The target is the small ribosomal subunit protein bS20 from Bacteria division WOR-3, and the binder is a helical miniprotein of 94 residues. Every structure and outcome here is computed, and none has been confirmed by experiment.

Target sequence: MLAKKSISSLKRERQNKRRRVRNRSRRAALKTALKRFQTVKSKAEAEKLLDDVQSTIDRSARHNIIHRNTARRLKSRIAREVAQLH

Starting design: DIYDLLERGRQGDRMAFKQFVMAVIQLALEEDDKEEPDEDIVDELDELIDAGAEAAKALAASGSLSEEAREFFREMLEVLEQLRDFQRRLAARQ

Predicted complex (target, then binder):
Amino acid sequence: MLAKKSISSLKRERQNKRRRVRNRSRRAALKTALKRFQTVKSKAEAEKLLDDVQSTIDRSARHNIIHRNTARRLKSRIAREVAQLH
Amino acid sequence: DIYDLLERGRQGDRMAFKQFVMAVIQLALEEDDKEEPDEDIVDELDELIDAGAEAAKALAASGSLSEEAREFFREMLEVLEQLRDFQRRLAARQ
């Protein structure tokens, strides 16, 4: 009886440790993604970011994350928005 | 903060919503590049995609928005639905 409680407790403790490590990794990934898209404050920054954003969209289409036609429309929209910033 | 972008997008802020969708795409791409996807991040993608798609669908159907705004949210919904298909494939690898 005590052995079953002890084994169950150890399993739960191991799962909690893995969850904490995964949560730290998740926060780091989210922070990186947000940093790339939050800091655009000027037209010069928007034009520089445009190449990065379009490369990300192109890669996502190459990796079959989004469809080719969808990537094309999204790139067109973003380019139009940057051009309107003047 | 991605959740702050989503919340502003829910209120109709198209710039914030676009930034939210781009962040989800980037997160998905980074996860796809990994040898072993992070189970917590795969679950987070599911939550973000579900919440984003629900918001985009509601805004695309909103009679109080311009047709231009509704078309924007329809396009974003299309992106999010394809991200959902990808997230399903990613989850199946686990």

In the starting design, binder helix 2 sets Met22 against the target's Phe37, Val53 and Ile57, and Leu29 against a patch running from target Thr56 to Ile65. Helix 3 pairs acidic side chains with target Arg22 and Arg26. Helix 4 does likewise with target Arg73 and Arg77, while its Gln82 hydrogen bonds to target His67 and Thr70. Each step mutates the template, meaning the best binder so far.

What happens on changing methionine 22 to leucine and glutamine 26 to asparagine, both in helix 2?

The modelled interface improves, and this variant becomes the template. Leu22 keeps the hydrophobic contacts with target Phe37, Val53 and Ile57 and adds Ile78. The shorter Asn26 gives up packing against target Ala33, Arg36 and Phe37 and a hydrogen bond to Thr56. The added packing may outweigh those losses, but neither mutation is tested alone.

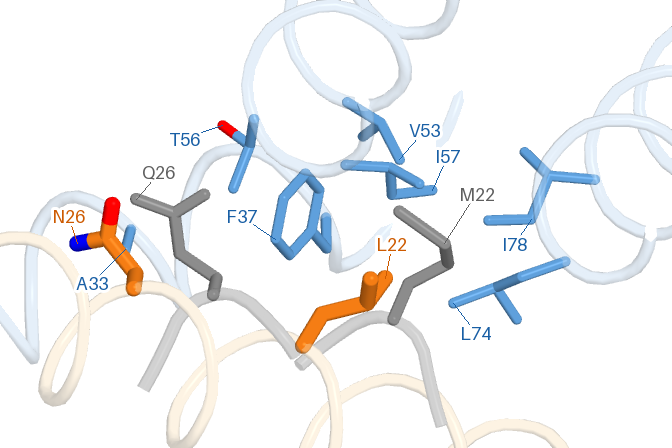
Methionine 22 to leucine and glutamine 26 to asparagine, with old side chains gray, new ones orange, and target residues including Phe37, Thr56 and Ile78 blue. The close-ups each come from a single predicted structure, whose polar contacts are dashed; the discussion ignores those that don't recur across predictions.

How does the binder fare with glutamine 19 to aspartate in helix 2, plus valine 79 to alanine, glutamine 82 to arginine and alanine 91 to arginine in helix 4?

It is predicted to bind far more weakly, so the template stays. Arg82 hydrogen bonds to target Asn64 and His67, but loses glutamine's bonds to Thr70 and the His67 backbone. The binder shifts, and its Leu22 leaves target Val53 and Ile78. The other mutated positions make little or no contact, which makes Arg82 the likeliest cause.

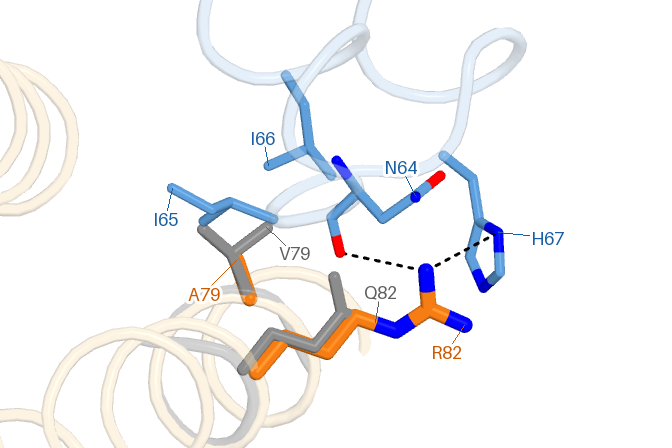
Glutamine 82 to arginine and valine 79 to alanine near target Asn64 through His67, with the old binder laid onto the new pose.

What does aspartate 1 to glutamate do at the binder's tip?

Computed binding stays about level, and the mutation is not kept. Either acid only grazes target Leu34, so the extra length seems to have little to act on.

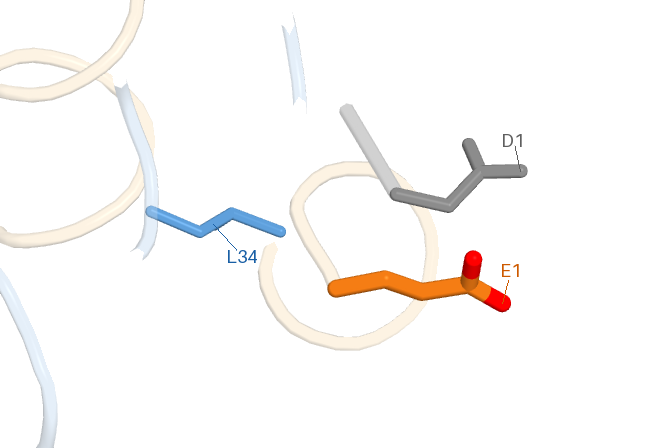
Aspartate 1 to glutamate beside target Leu34.

What follows from glutamate 44 to glycine in helix 3?

Computed binding goes up, and Gly44 joins the template. A salt bridge to target Arg27 disappears, leaving only faint contact with Arg26 and Leu30. Elsewhere, binder Tyr3 replaces Ile2 against target Leu30, while binder Gln19 and Ala23 gain packing on target Val40 and Phe37. Removing the side chain may let the helices settle differently, since the local contacts alone do not explain the gain.

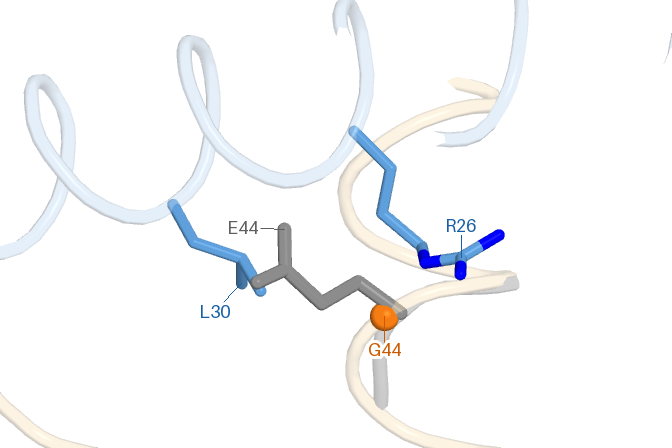
Glutamate 44 to glycine near target Arg26 and Leu30, with the old binder laid onto the new pose.

And glutamate 78 to leucine in helix 4?

The modelled interface deteriorates sharply, and the template keeps glutamate. Glu78 hydrogen bonds to target Thr70 and forms a salt bridge with Arg73, and leucine can do neither. Several binder residues also lose touch with target Leu30. A hydrophobic side chain of this size appears poorly suited to such a polar spot.

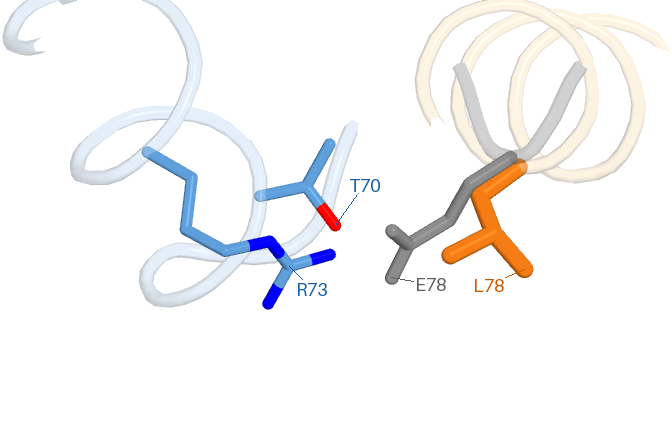
Glutamate 78 to leucine beside target Thr70 and Arg73.

What comes of combining alanine 23 to methionine, leucine 29 to proline, glutamate 47 to isoleucine and phenylalanine 86 to methionine?

By the model, the variant is far less likely to bind, and it is dropped. No reliable pose emerges, so only the old contacts offer clues. In the template, Ala23 meets target Phe37, Glu47 pairs with target Arg26, and Leu29 and Phe86 both cover target Ile65. Proline could disrupt helix 2 as well as remove leucine's broad packing, though any of the mutations may contribute.

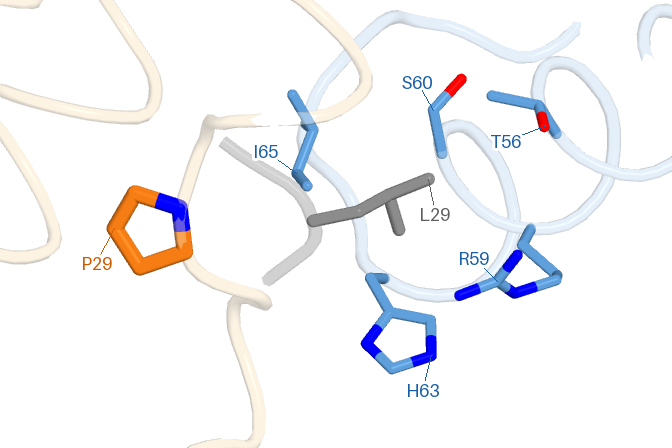
Leucine 29 to proline, laid onto the earlier pose, with target Thr56, Arg59, Ser60, His63 and Ile65.

What about aspartate 4 to glutamate, leucine 22 to phenylalanine, leucine 29 to glutamate and phenylalanine 86 to tyrosine?

This step is computed to be strongly unfavorable and is not carried forward. Again the binder cannot be placed with confidence. Its position 4 has no lasting contact in the template, whereas 22, 29 and 86 all lie against hydrophobic target residues. A charge at 29, next to target Ile65, is a plausible problem, but the larger side chains at 22 and 86 cannot be cleared.

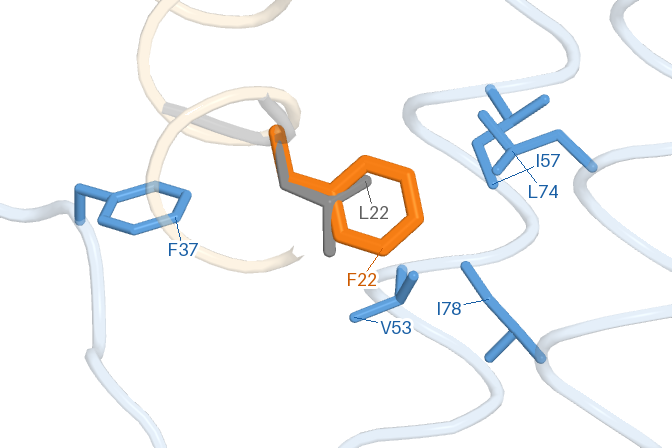
Leucine 22 to phenylalanine, laid onto the earlier pose, among target Phe37, Val53, Ile57, Leu74 and Ile78.

How do aspartate 1 to glutamate, lysine 18 to leucine, leucine 22 to methionine and leucine 83 to valine work out together?

The design is predicted to bind more tightly, and all four enter the template. On helix 2, Leu18 lies against target Ile78 and Glu81, while binder Arg14 takes over lysine's salt bridge to Glu81, despite coming close to target Arg77. Met22 trades target Phe37 for Thr56. On helix 4, Val83 firms up a marginal contact with target Ile65. Glu1 makes no steady contact, so the gain probably arises among the other three.

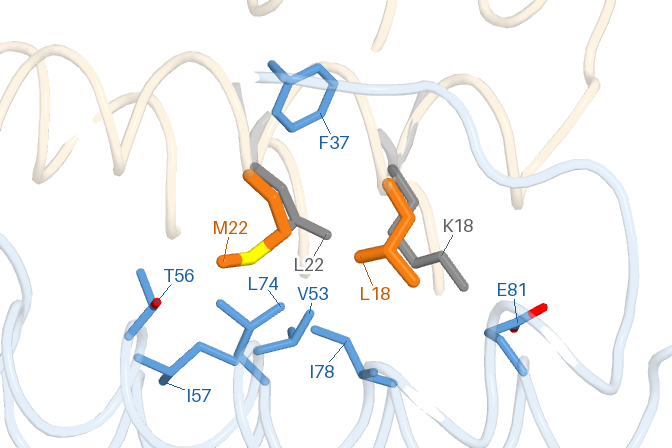
Leucine 22 to methionine and lysine 18 to leucine, with target residues including Val53, Thr56, Ile78 and Glu81.

What is the effect of glutamate 68 to arginine with glutamate 75 to arginine?

Computed binding goes down steeply, and the template stands. The variant has no dependable pose. In the template, Glu75 on helix 4 forms a salt bridge with target Arg77, and Glu68 lies at the edge of that same arginine. Reversing both charges probably turns attraction into repulsion.

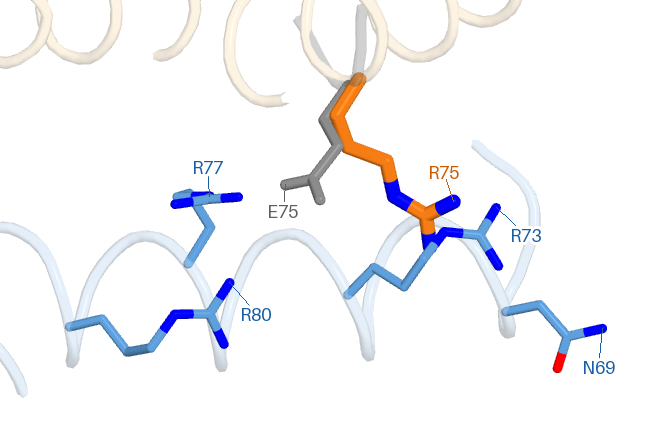
Glutamate 75 to arginine, laid onto the earlier pose, near target Asn69, Arg73, Arg77 and Arg80.

What if the step is asparagine 26 to glutamine, restoring the starting residue?

The modelled interface is about as good as before, and Asn26 stays. The longer glutamine turns a glancing contact with target Phe37 into real packing, while helix 3 loses contacts with target Arg22, Ser25 and Leu30. Either amide seems acceptable here.

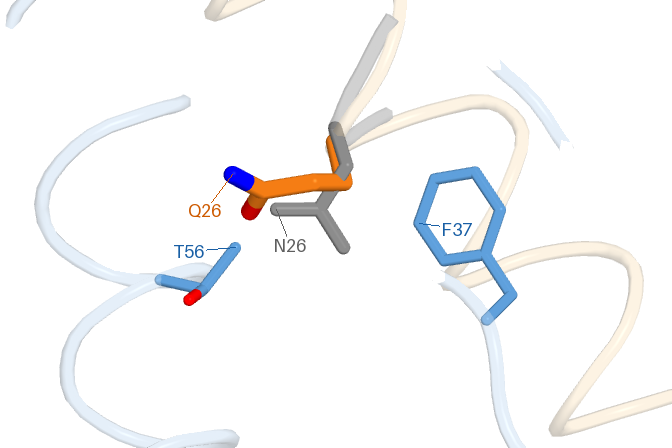
Asparagine 26 to glutamine beside target Phe37 and Thr56.

Where do methionine 22 to threonine and glutamate 71 to aspartate lead?

The pair is computed to be unfavorable and is set aside. Thr22 still meets target Val53 and Thr56 but no longer reaches Ile57 or Ile78. Asp71, on helix 4, gains a salt bridge with target Arg77, which suggests that the cost lies in the short, polar threonine leaving hydrophobic surface uncovered.

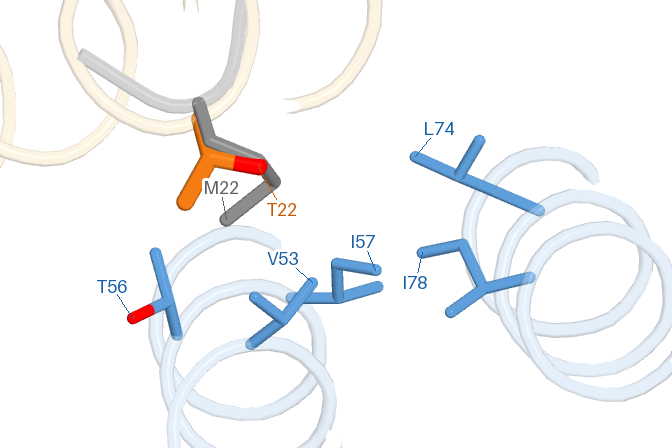
Methionine 22 to threonine among target Val53, Thr56, Ile57, Leu74 and Ile78.

How does helix 4 take glutamine 82 to lysine and phenylalanine 86 to tyrosine?

Much weaker binding is predicted, and neither is kept. Tyr86 rests on target Ile65 as phenylalanine does. Lys82 lies against target Ile65 and Ile66 but loses the hydrogen bonds to His67 and Thr70. Together with the earlier arginine, this suggests that a long, positive side chain substitutes poorly for an amide, which can both donate and accept hydrogen bonds.

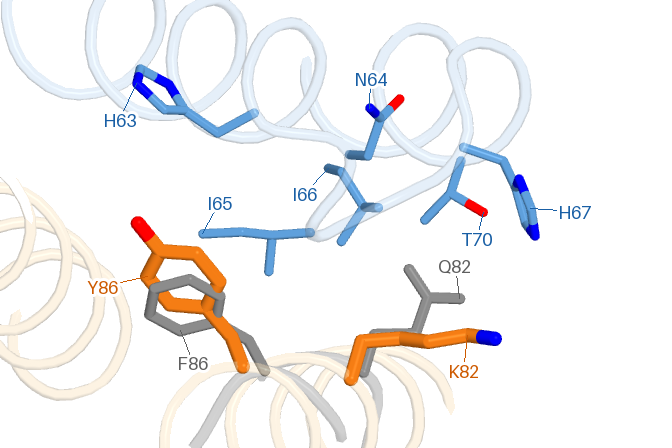
Glutamine 82 to lysine and phenylalanine 86 to tyrosine, with target His63 through His67 and Thr70.

What happens with methionine 22 to phenylalanine and glutamine 82 to asparagine?

By the model, binding is about equally likely, so the template is unchanged. Asn82 retains the hydrogen bonds to target Thr70 and the His67 backbone, supporting the idea that the amide matters. Phe22 exchanges target Ile57 and Ile78 for Phe37. Unlike threonine, it may offer enough hydrophobic bulk to make up the loss.

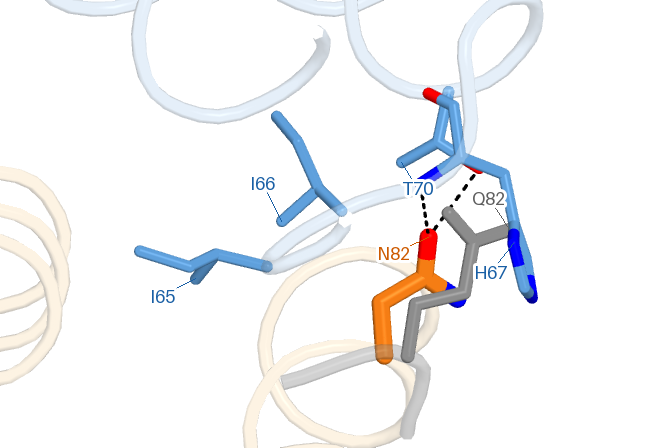
Glutamine 82 to asparagine beside target Ile65, Ile66, His67 and Thr70.

What do leucine 29 to alanine in helix 2 and leucine 48 to phenylalanine in helix 3 bring?

The modelled interface deteriorates greatly, and both are discarded. Phe48 keeps leucine's contact with target Leu30. Ala29 still touches target Arg59 and His63 but falls short of Ser60 and Ile65, and binder Ala28 also loses target Ile65. Reduced bulk at 29 is the likelier explanation, although the step does not isolate it.

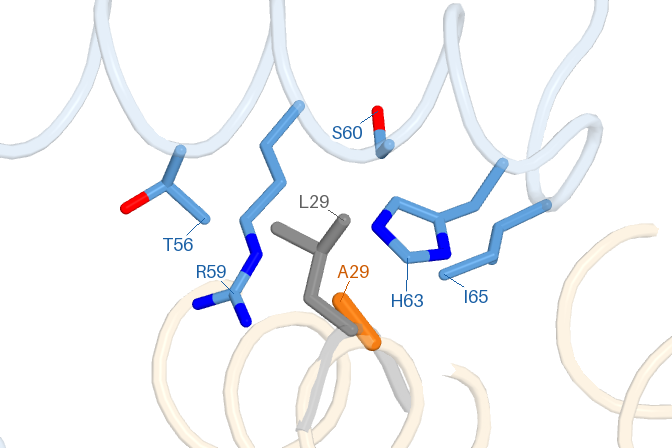
Leucine 29 to alanine with target Thr56, Arg59, Ser60, His63 and Ile65.

How about glutamate 30 to arginine in helix 2 with glutamate 78 to proline in helix 4?

Computed binding hardly moves, and the template remains. Pro78 loses the hydrogen bond to target Thr70 and the salt bridge to Arg73. Arg30 packs against target Ala33, which glutamate only brushes, and hydrogen bonds to its backbone. That gain may compensate, but the contacts do not settle why proline is tolerated here when leucine alone is not.

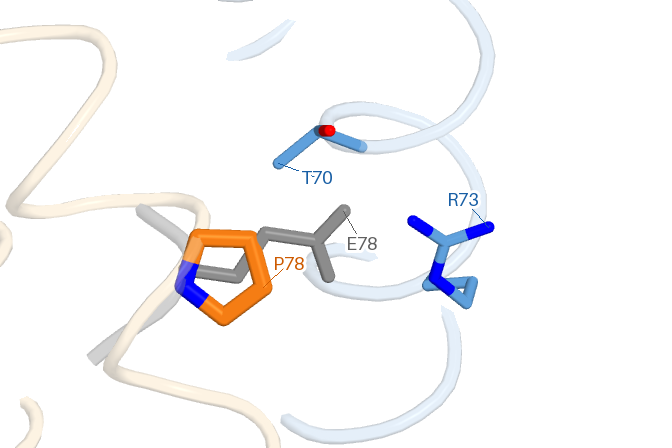
Glutamate 78 to proline beside target Thr70 and Arg73.

What does aspartate 32 to glutamate do in helix 2?

It is computed to be roughly neutral and is not adopted. A hydrogen bond to target His63 gives way to packing against the same residue, apparently an even trade.

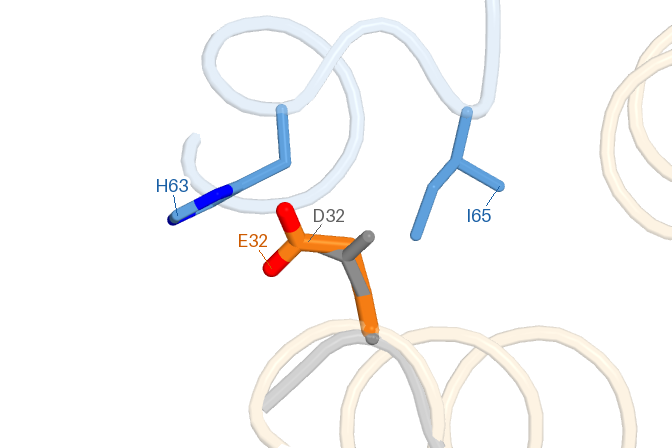
Aspartate 32 to glutamate beside target His63 and Ile65.

Which design comes out best overall?

It is the template from the eighth step, which has a confidently modelled interface and is predicted to bind far more tightly than the start. It carries aspartate 1 to glutamate, lysine 18 to leucine, glutamine 26 to asparagine, glutamate 44 to glycine and leucine 83 to valine, with methionine back at 22.

Final design: EIYDLLERGRQGDRMAFLQFVMAVINLALEEDDKEEPDEDIVDGLDELIDAGAEAAKALAASGSLSEEAREFFREMLEVLEQVRDFQRRLAARQ

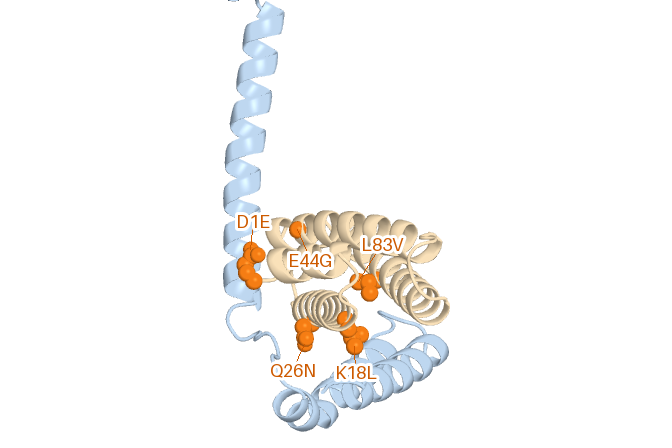
The final complex, with the target pale blue, the binder pale orange and side chains that differ from the start as orange spheres.

What does this target want from a binder?

The predictions favor substantial hydrophobic side chains on helix 2. Position 22 suits methionine or leucine, and perhaps phenylalanine, against the target surface around Val53. Position 29 does best as leucine, reaching target Ile65. The best design adds packing from Leu18 and Val83, though their separate worth is unknown. On helix 4, the predictions favor an amide at 82 for target His67 and Thr70, and glutamates at 75 and 78 facing target Arg77 and Arg73, although Glu78 is dispensable in one combination. Helix 3 keeps acids opposite target Arg22 and Arg26, yet glycine is preferred to glutamate at 44, so not every salt bridge is worth keeping.

The predictions argue directly against leucine at binder position 78. On evidence from combined mutations, they also discourage threonine at 22, proline, glutamate or alanine at 29, arginines at 68 and 75 together, and a positive side chain at 82.